Client: The target is a STAS/SEC14 domain-containing protein from Polyangium.

Target sequence: MEFLPVDKAETTTTARATMRLWRPARGLLVTRVTGYLDDPCAAVIEAMARRVRAEDGRIMGFHDWEELTDYESRARVRLTEMVRHHGKGNEGAHFLVQSKLVALGIQAASVVMPGVRVHPSRAGFEAALRECIQQRSHTA

Starting minibinder: MSFETLKEKLLRKMKEMYRYLKSSGGYSEQFLNVIKKYIKFVEQAKNEENLKNIAKDFKNFLYEYGLEFDDDDLF

The two are predicted to dock like this:
Amino acid sequence: MEFLPVDKAETTTTARATMRLWRPARGLLVTRVTGYLDDPCAAVIEAMARRVRAEDGRIMGFHDWEELTDYESRARVRLTEMVRHHGKGNEGAHFLVQSKLVALGIQAASVVMPGVRVHPSRAGFEAALRECIQQRSHTA
Amino acid sequence: MSFETLKEKLLRKMKEMYRYLKSSGGYSEQFLNVIKKYIKFVEQAKNEENLKNIAKDFKNFLYEYGLEFDDDDLF
Repeated sequence: MEFLPVDKAETTTTARATMRLWRPARGLLVTRVTGYLDDPCAAVIEAMARRVRAEDGRIMGFHDWEELTDYESRARVRLTEMVRHHGKGNEGAHFLVQSKLVALGIQAASVVMPGVRVHPSRAGFEAALRECIQQRSHTA
Repeated sequence: MSFETLKEKLLRKMKEMYRYLKSSGGYSEQFLNVIKKYIKFVEQAKNEENLKNIAKDFKNFLYEYGLEFDDDDLF
């Protein structure tokens, strides 16, 4: 994404997934995940999300999961429990997905967590992210 | 147990759960629709690994709502 220099993003690889995590502005967490969202991958996302929530007092997620093909149930459960732990600091999450199976997992999570938005296109996802970054940026 | 027999038995259990929960009147349309989508994905499963993964997540989803789903005789 044009707002996130590659040198500021954390890149982590598990056996079945590659992911990149960014904190582009206060209270924002951006993830890009390719492959299979296993529990180790979800644990890394959880750790960063807890850090954002703790340090910034709020959290909104932008999840570019367009190249994510499937997920481990334990990972879905972990991330759902993570959102419950955010409490009043939860500002929702935006998803870009292509896999219908991954979309099912997101829909299951959305039953228990508010503010889930699934975007039909990358252009719409990136526009929402850009707008959110601008709204939270402090212009001199 | 053959893949097709396993799939058929799982679908029967999931559809029974769906009917029970729907008839109770205590669950939202959003919740019931997610159950229908789990059932659809089981219908479309191509192998036992897919079936096991979907069933496990379905069981966990129900557990998040305080509901138990007995699939011990299948897996």

Consultant: All the structures and binding effects discussed here are computed predictions, not laboratory measurements.

Client: What does D to T at binder position 57 do?

Consultant: D57, on the binder's third helix, hydrogen-bonds to the target's Y71 and S73, forms a salt bridge with R76, and rests against all three. With threonine, predicted binding is far weaker. The model cannot place this variant reliably, probably because a neutral, branched side chain cannot sustain that polar network.

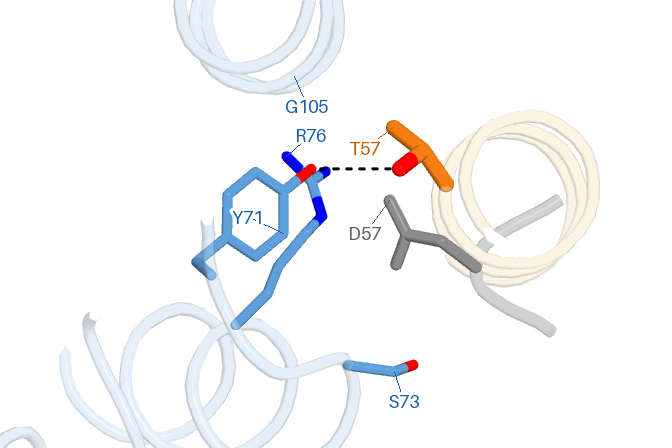
D to T at position 57 near target Y71, S73 and R76, with the old side chain gray, the new one orange and target residues blue. These views use one predicted model apiece and draw its polar contacts as dashes; the description keeps to bonds found in a majority of the models.

Client: And D to E at position 57?

Consultant: This replaces the same link to target Y71, S73 and R76, and the variant comes out far behind in the prediction. No dependable binding arrangement emerges. Glutamate keeps the charge but is one carbon longer, which suggests that reach matters here.

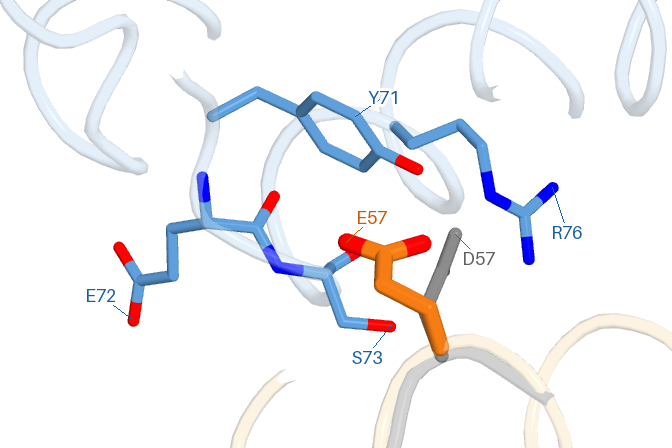
D to E at position 57, overlaid on the starting pose, with target Y71, E72, S73 and R76.

Client: How about E to W at position 64?

Consultant: E64, further along the third helix, also forms a salt bridge with target R76. Predicted binding is reduced. Tryptophan lies against target T80, E81, R84 and V112, but that added surface apparently does not repay the lost charge pair. The starting design remains the template, the best so far and the basis for the next substitution.

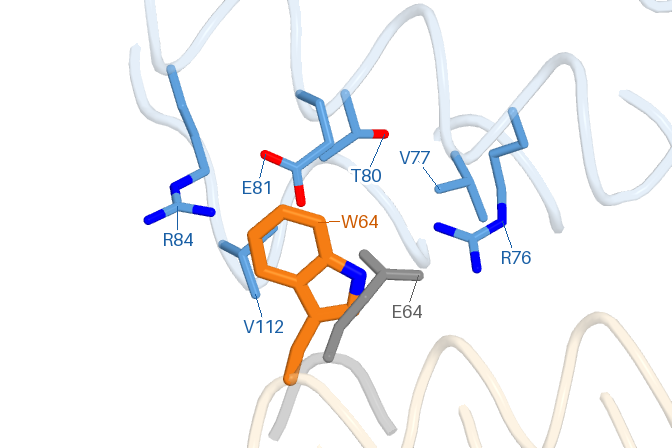
E to W at position 64, with target R76, T80, E81, R84 and V112.

Client: What happens with D to S at position 57?

Consultant: The aspartate held by target Y71, S73 and R76 gives way to a small polar residue. By the model, this variant is much less likely to bind. Its placement is uncertain, and a short, neutral hydroxyl seems a poor stand-in for a carboxylate.

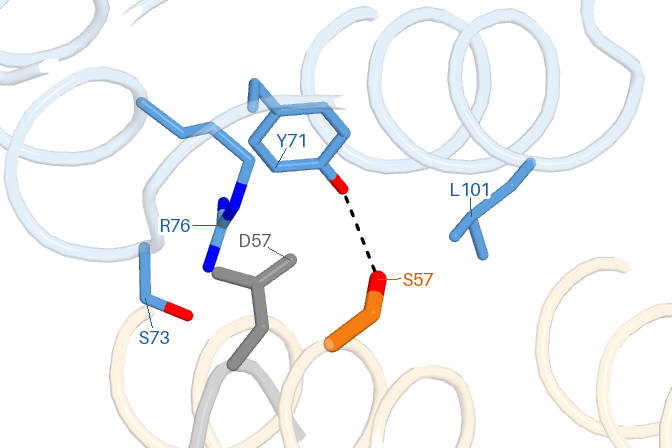
D to S at position 57, with target Y71, S73 and R76.

Client: What about N to D at position 33?

Consultant: N33 sits on the second helix and has no consistent contact with the target. Predicted binding is improved, and this variant becomes the template. D33 has no consistent target partner either, so contacts do not explain the gain. Its negative charge might steady the helix by pairing with the binder's own K36 or K37, a turn away.

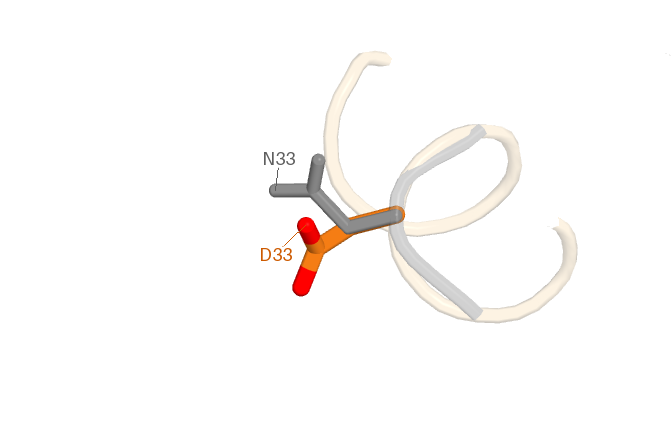
N to D at position 33, with no target residue near enough to show.

Client: On that template, what does D to N at position 57 give?

Consultant: Here D57 has its bonds to target Y71, S73 and R76, including a backbone hydrogen bond with R76. Predicted binding is greatly reduced, and the model finds no trustworthy pose. Asparagine has nearly the shape of aspartate but no charge. Together with threonine, glutamate and serine, it suggests that the site needs both the negative charge and the short reach.

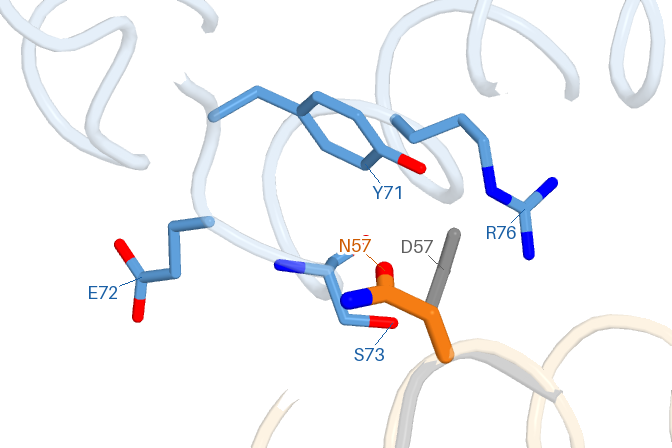
D to N at position 57, overlaid on the template's pose, with target Y71, E72, S73 and R76.

Client: And M to E at position 17?

Consultant: M17, on the first helix, does not engage the target. Predicted binding is essentially unchanged. Glutamate also stays clear of the interface, which probably explains the indifference. The template keeps M17.

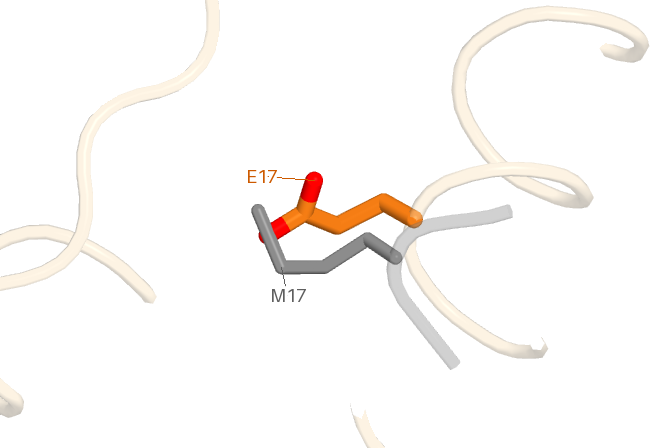
M to E at position 17, with no target residue in range.

Client: How does Q to Y at position 30 fare?

Consultant: Q30, on the second helix, hydrogen-bonds to the side chain and backbone of target S110 and leans on V111. The variant comes out ahead in the prediction and is the new template. Tyrosine keeps a hydrogen bond to S110 and lies against both Q107 and V111, so its ring plausibly covers more of this target helix while still offering a polar group.

Other contacts shift and may contribute. Binder D33 gains a hydrogen bond to target Q107, binder K37 meets target L104, and binder N53 bonds to the backbone of target Y71. Binder F31 and Y65 lose touch with target V111 and V112, respectively.

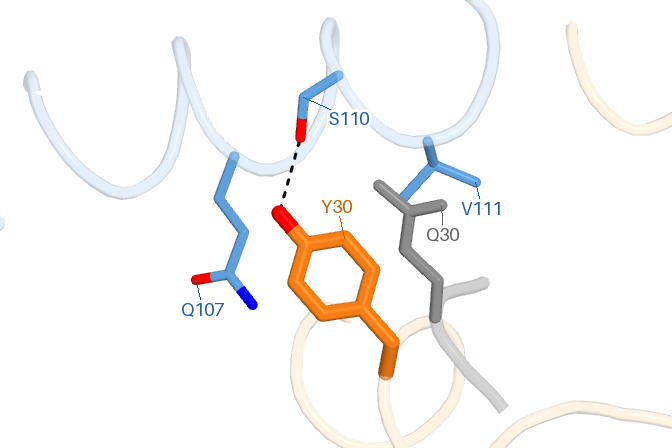
Q to Y at position 30, with target Q107, S110 and V111.

Client: What comes of E to F at position 64?

Consultant: The glutamate being replaced pairs with target R76. Predicted binding is much weaker. Phenylalanine touches target T80 and E81 but cannot form the salt bridge. As with tryptophan, an aromatic ring seems a poor trade for the charge.

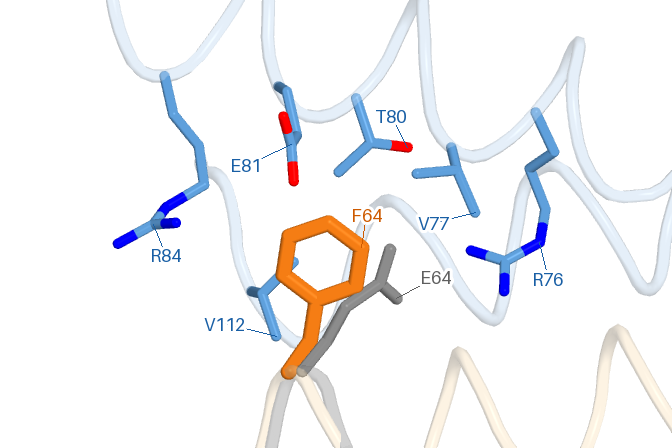
E to F at position 64, with target R76, T80, E81 and their neighbors.

Client: And E to D at position 64?

Consultant: This shortens the acid that reaches target R76 by one carbon. The variant falls far behind in the prediction, with no reliable placement on the target. Charge alone appears insufficient: position 64 seems to need the longer acid, just as position 57 needs the shorter one.

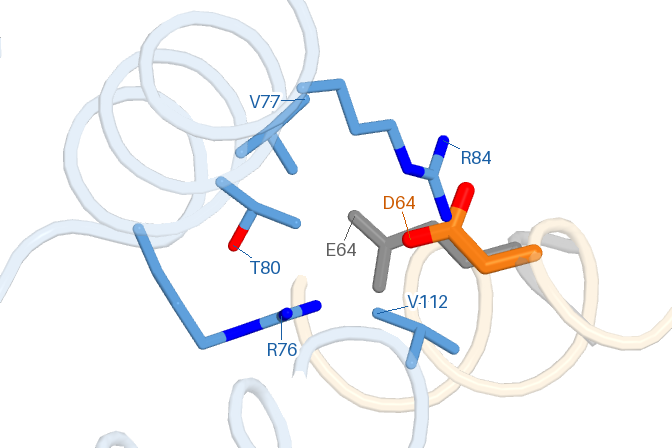
E to D at position 64, overlaid on the template's pose, with target R76, V77, T80, R84 and V112.

Client: What does Y to F at position 65 change?

Consultant: Y65, on the third helix, rests against target V111. The variant is less likely to bind, by the model. Phenylalanine touches both V111 and V112, but binder N53 loses its bonds to the backbone of target Y71 and S73, and binder K56 parts from S73. Removing the hydroxyl may let the helix settle differently, at the expense of those more distant contacts.

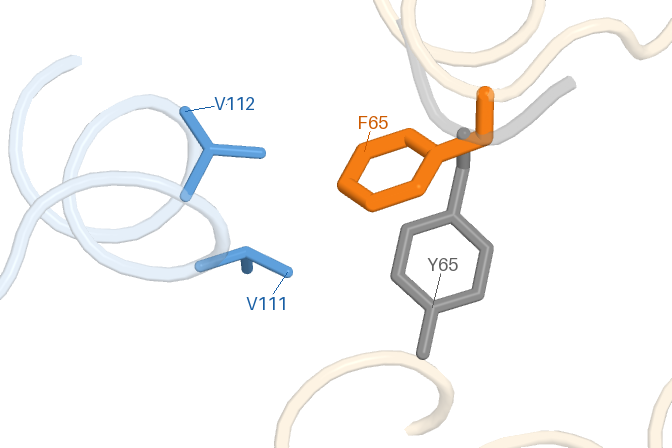
Y to F at position 65, with target V111 and V112.

Client: How about D to Q at position 33?

Consultant: In the current template, D33 hydrogen-bonds to target Q107. Predicted binding is sharply reduced. Glutamine finds no lasting target partner, and binder Y30, K37 and N53 lose contacts with target Q107, L104 and Y71, respectively. Aspartate outperforms both neutral amides here, so its charge may help organize this region, even when it makes no direct bond to the target.

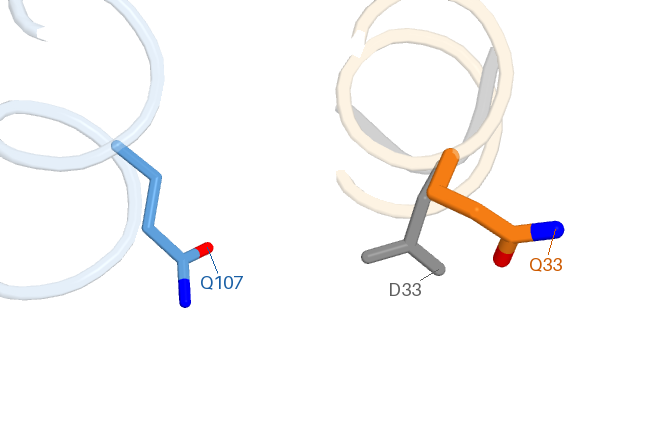
D to Q at position 33, with target Q107.

Client: What about R to E at position 19?

Consultant: R19 is on the first helix, out of contact with the target. The variant comes out about level in the prediction, so the template stays as it is. Glutamate makes no regular contact either, and the position is presumably too remote for a charge reversal to matter.

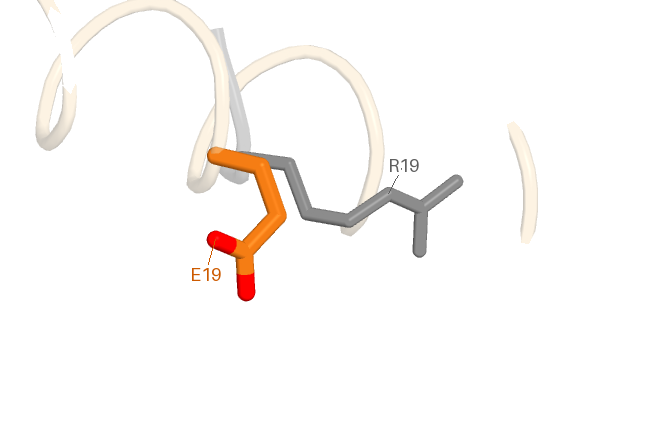
R to E at position 19, with no target residue close enough to appear.

Client: And N to R at position 53?

Consultant: N53, on the third helix, hydrogen-bonds to the backbone of target Y71 and S73 and sits against E72. By the model, the variant is far less likely to bind. Arginine forms a salt bridge with target D70 in place of those contacts. Binder Y65 regains target V112, but binder Y38 and K56 lose target A108 and S73, respectively. The long side chain probably cannot reproduce the close fit of a small amide against this loop.

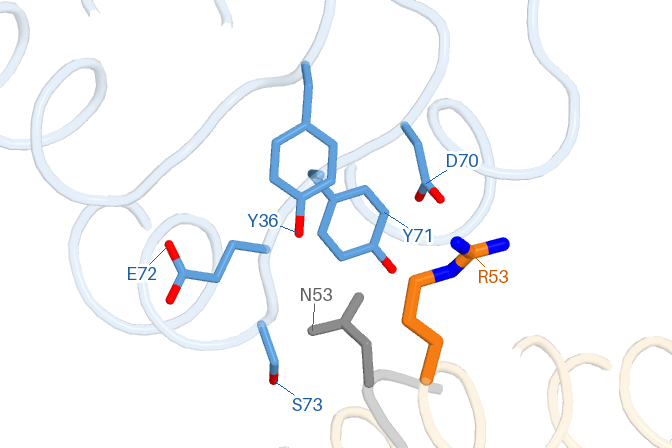
N to R at position 53, with target Y36, D70, Y71, E72 and S73.

Client: What happens with N to K at position 50?

Consultant: N50, early in the third helix, only grazes target D70. Predicted binding is stronger, and K50 joins the template. Lysine forms a salt bridge with D70, likely because it brings both the length and the positive charge to engage that acid. Unlike arginine at position 53, it gives up no backbone hydrogen bonds to do so.

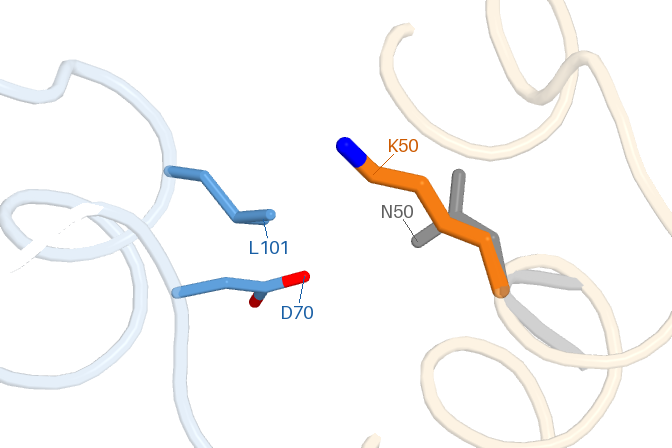
N to K at position 50, with target D70 and L101.

Client: How does K to E at position 56 turn out?

Consultant: K56, on the third helix, touches target S73 and lies near R74, another positive charge. Predicted binding is about the same, and the template keeps K56. Glutamate still touches S73 but makes no salt bridge with R74, and the repulsion it removes may have cost little to begin with.

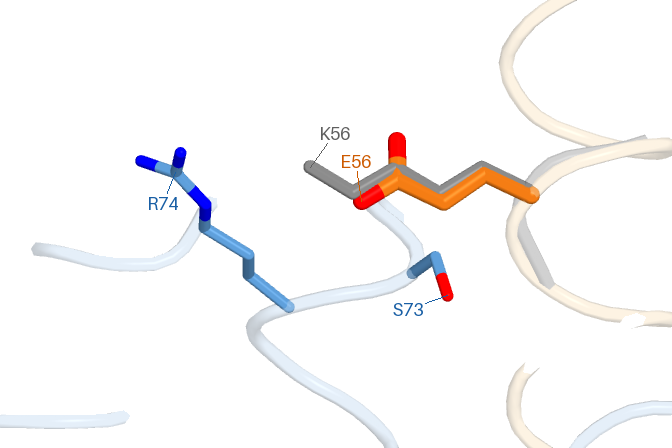
K to E at position 56, with target S73 and R74.

Client: And N to L at position 53?

Consultant: N53 still holds the backbone of target Y71 and S73 and rests on E72. This variant comes out far behind the template in the prediction. Leucine merely brushes target D70. Binder E49 loses its salt bridge with target R16, binder Y38 and K56 lose target A108 and S73, and binder E64 ends up near the like-charged target E81. Binder K37 and Y65 do gain contact with target Q107 and V112. Leucine is close to asparagine in size, so this result and the arginine one point to the amide's backbone hydrogen bonds as the likely requirement.

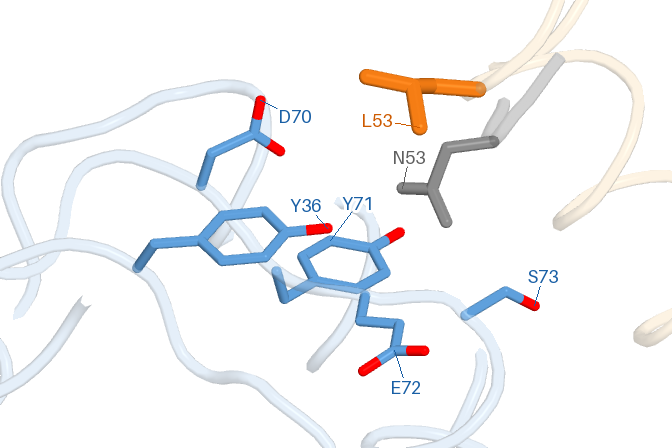
N to L at position 53, with target Y36, D70, Y71, E72 and S73.

Client: Which design is best overall?

Consultant: It is the template carrying Q to Y at position 30, N to D at position 33 and N to K at position 50. Its predicted binding is far stronger than that of the starting design, and the model is confident about its interface.

Final sequence: MSFETLKEKLLRKMKEMYRYLKSSGGYSEYFLDVIKKYIKFVEQAKNEEKLKNIAKDFKNFLYEYGLEFDDDDLF

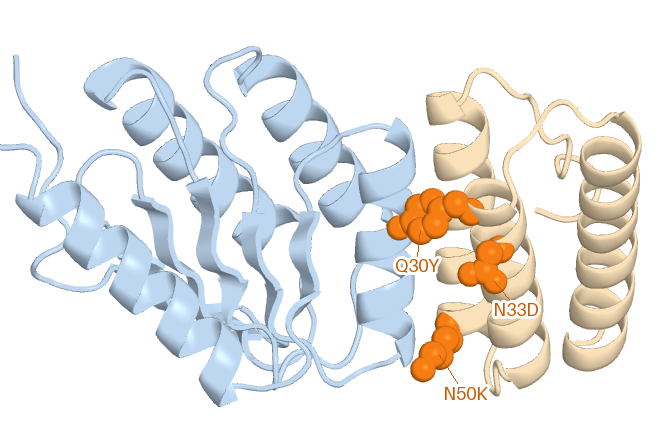
The whole final complex, with the target pale blue, the binder pale orange and the side chains that differ from the start as orange spheres.

Client: So what does this target want from a binder?

Consultant: The predictions favor two helices with different jobs. The binder's third helix supplies closely matched polar groups: a short acid at position 57 for target Y71, S73 and R76, a longer acid at 64 for R76, a small amide at 53 for the Y71 and S73 backbone, and a lysine at 50 for D70.

The second helix covers the target from K100 to V111. Here the model prefers tyrosine at position 30, beside target S110, and aspartate at 33, beside Q107. Binder V34, K37, Y38 and F41, with F61 from the third helix, complete this largely hydrophobic contact, though no substitution tests them. At position 65, tyrosine is favored over phenylalanine.

The predictions argue against changing the length or charge of the acids at 57 and 64, putting a neutral amide at 33, or trading the backbone bonds at 53 for a new salt bridge or a hydrophobic side chain. Glutamate at 17, 19 or 56 makes little difference. Overall, they favor adding contacts at the edges of the interface while leaving its central polar network intact.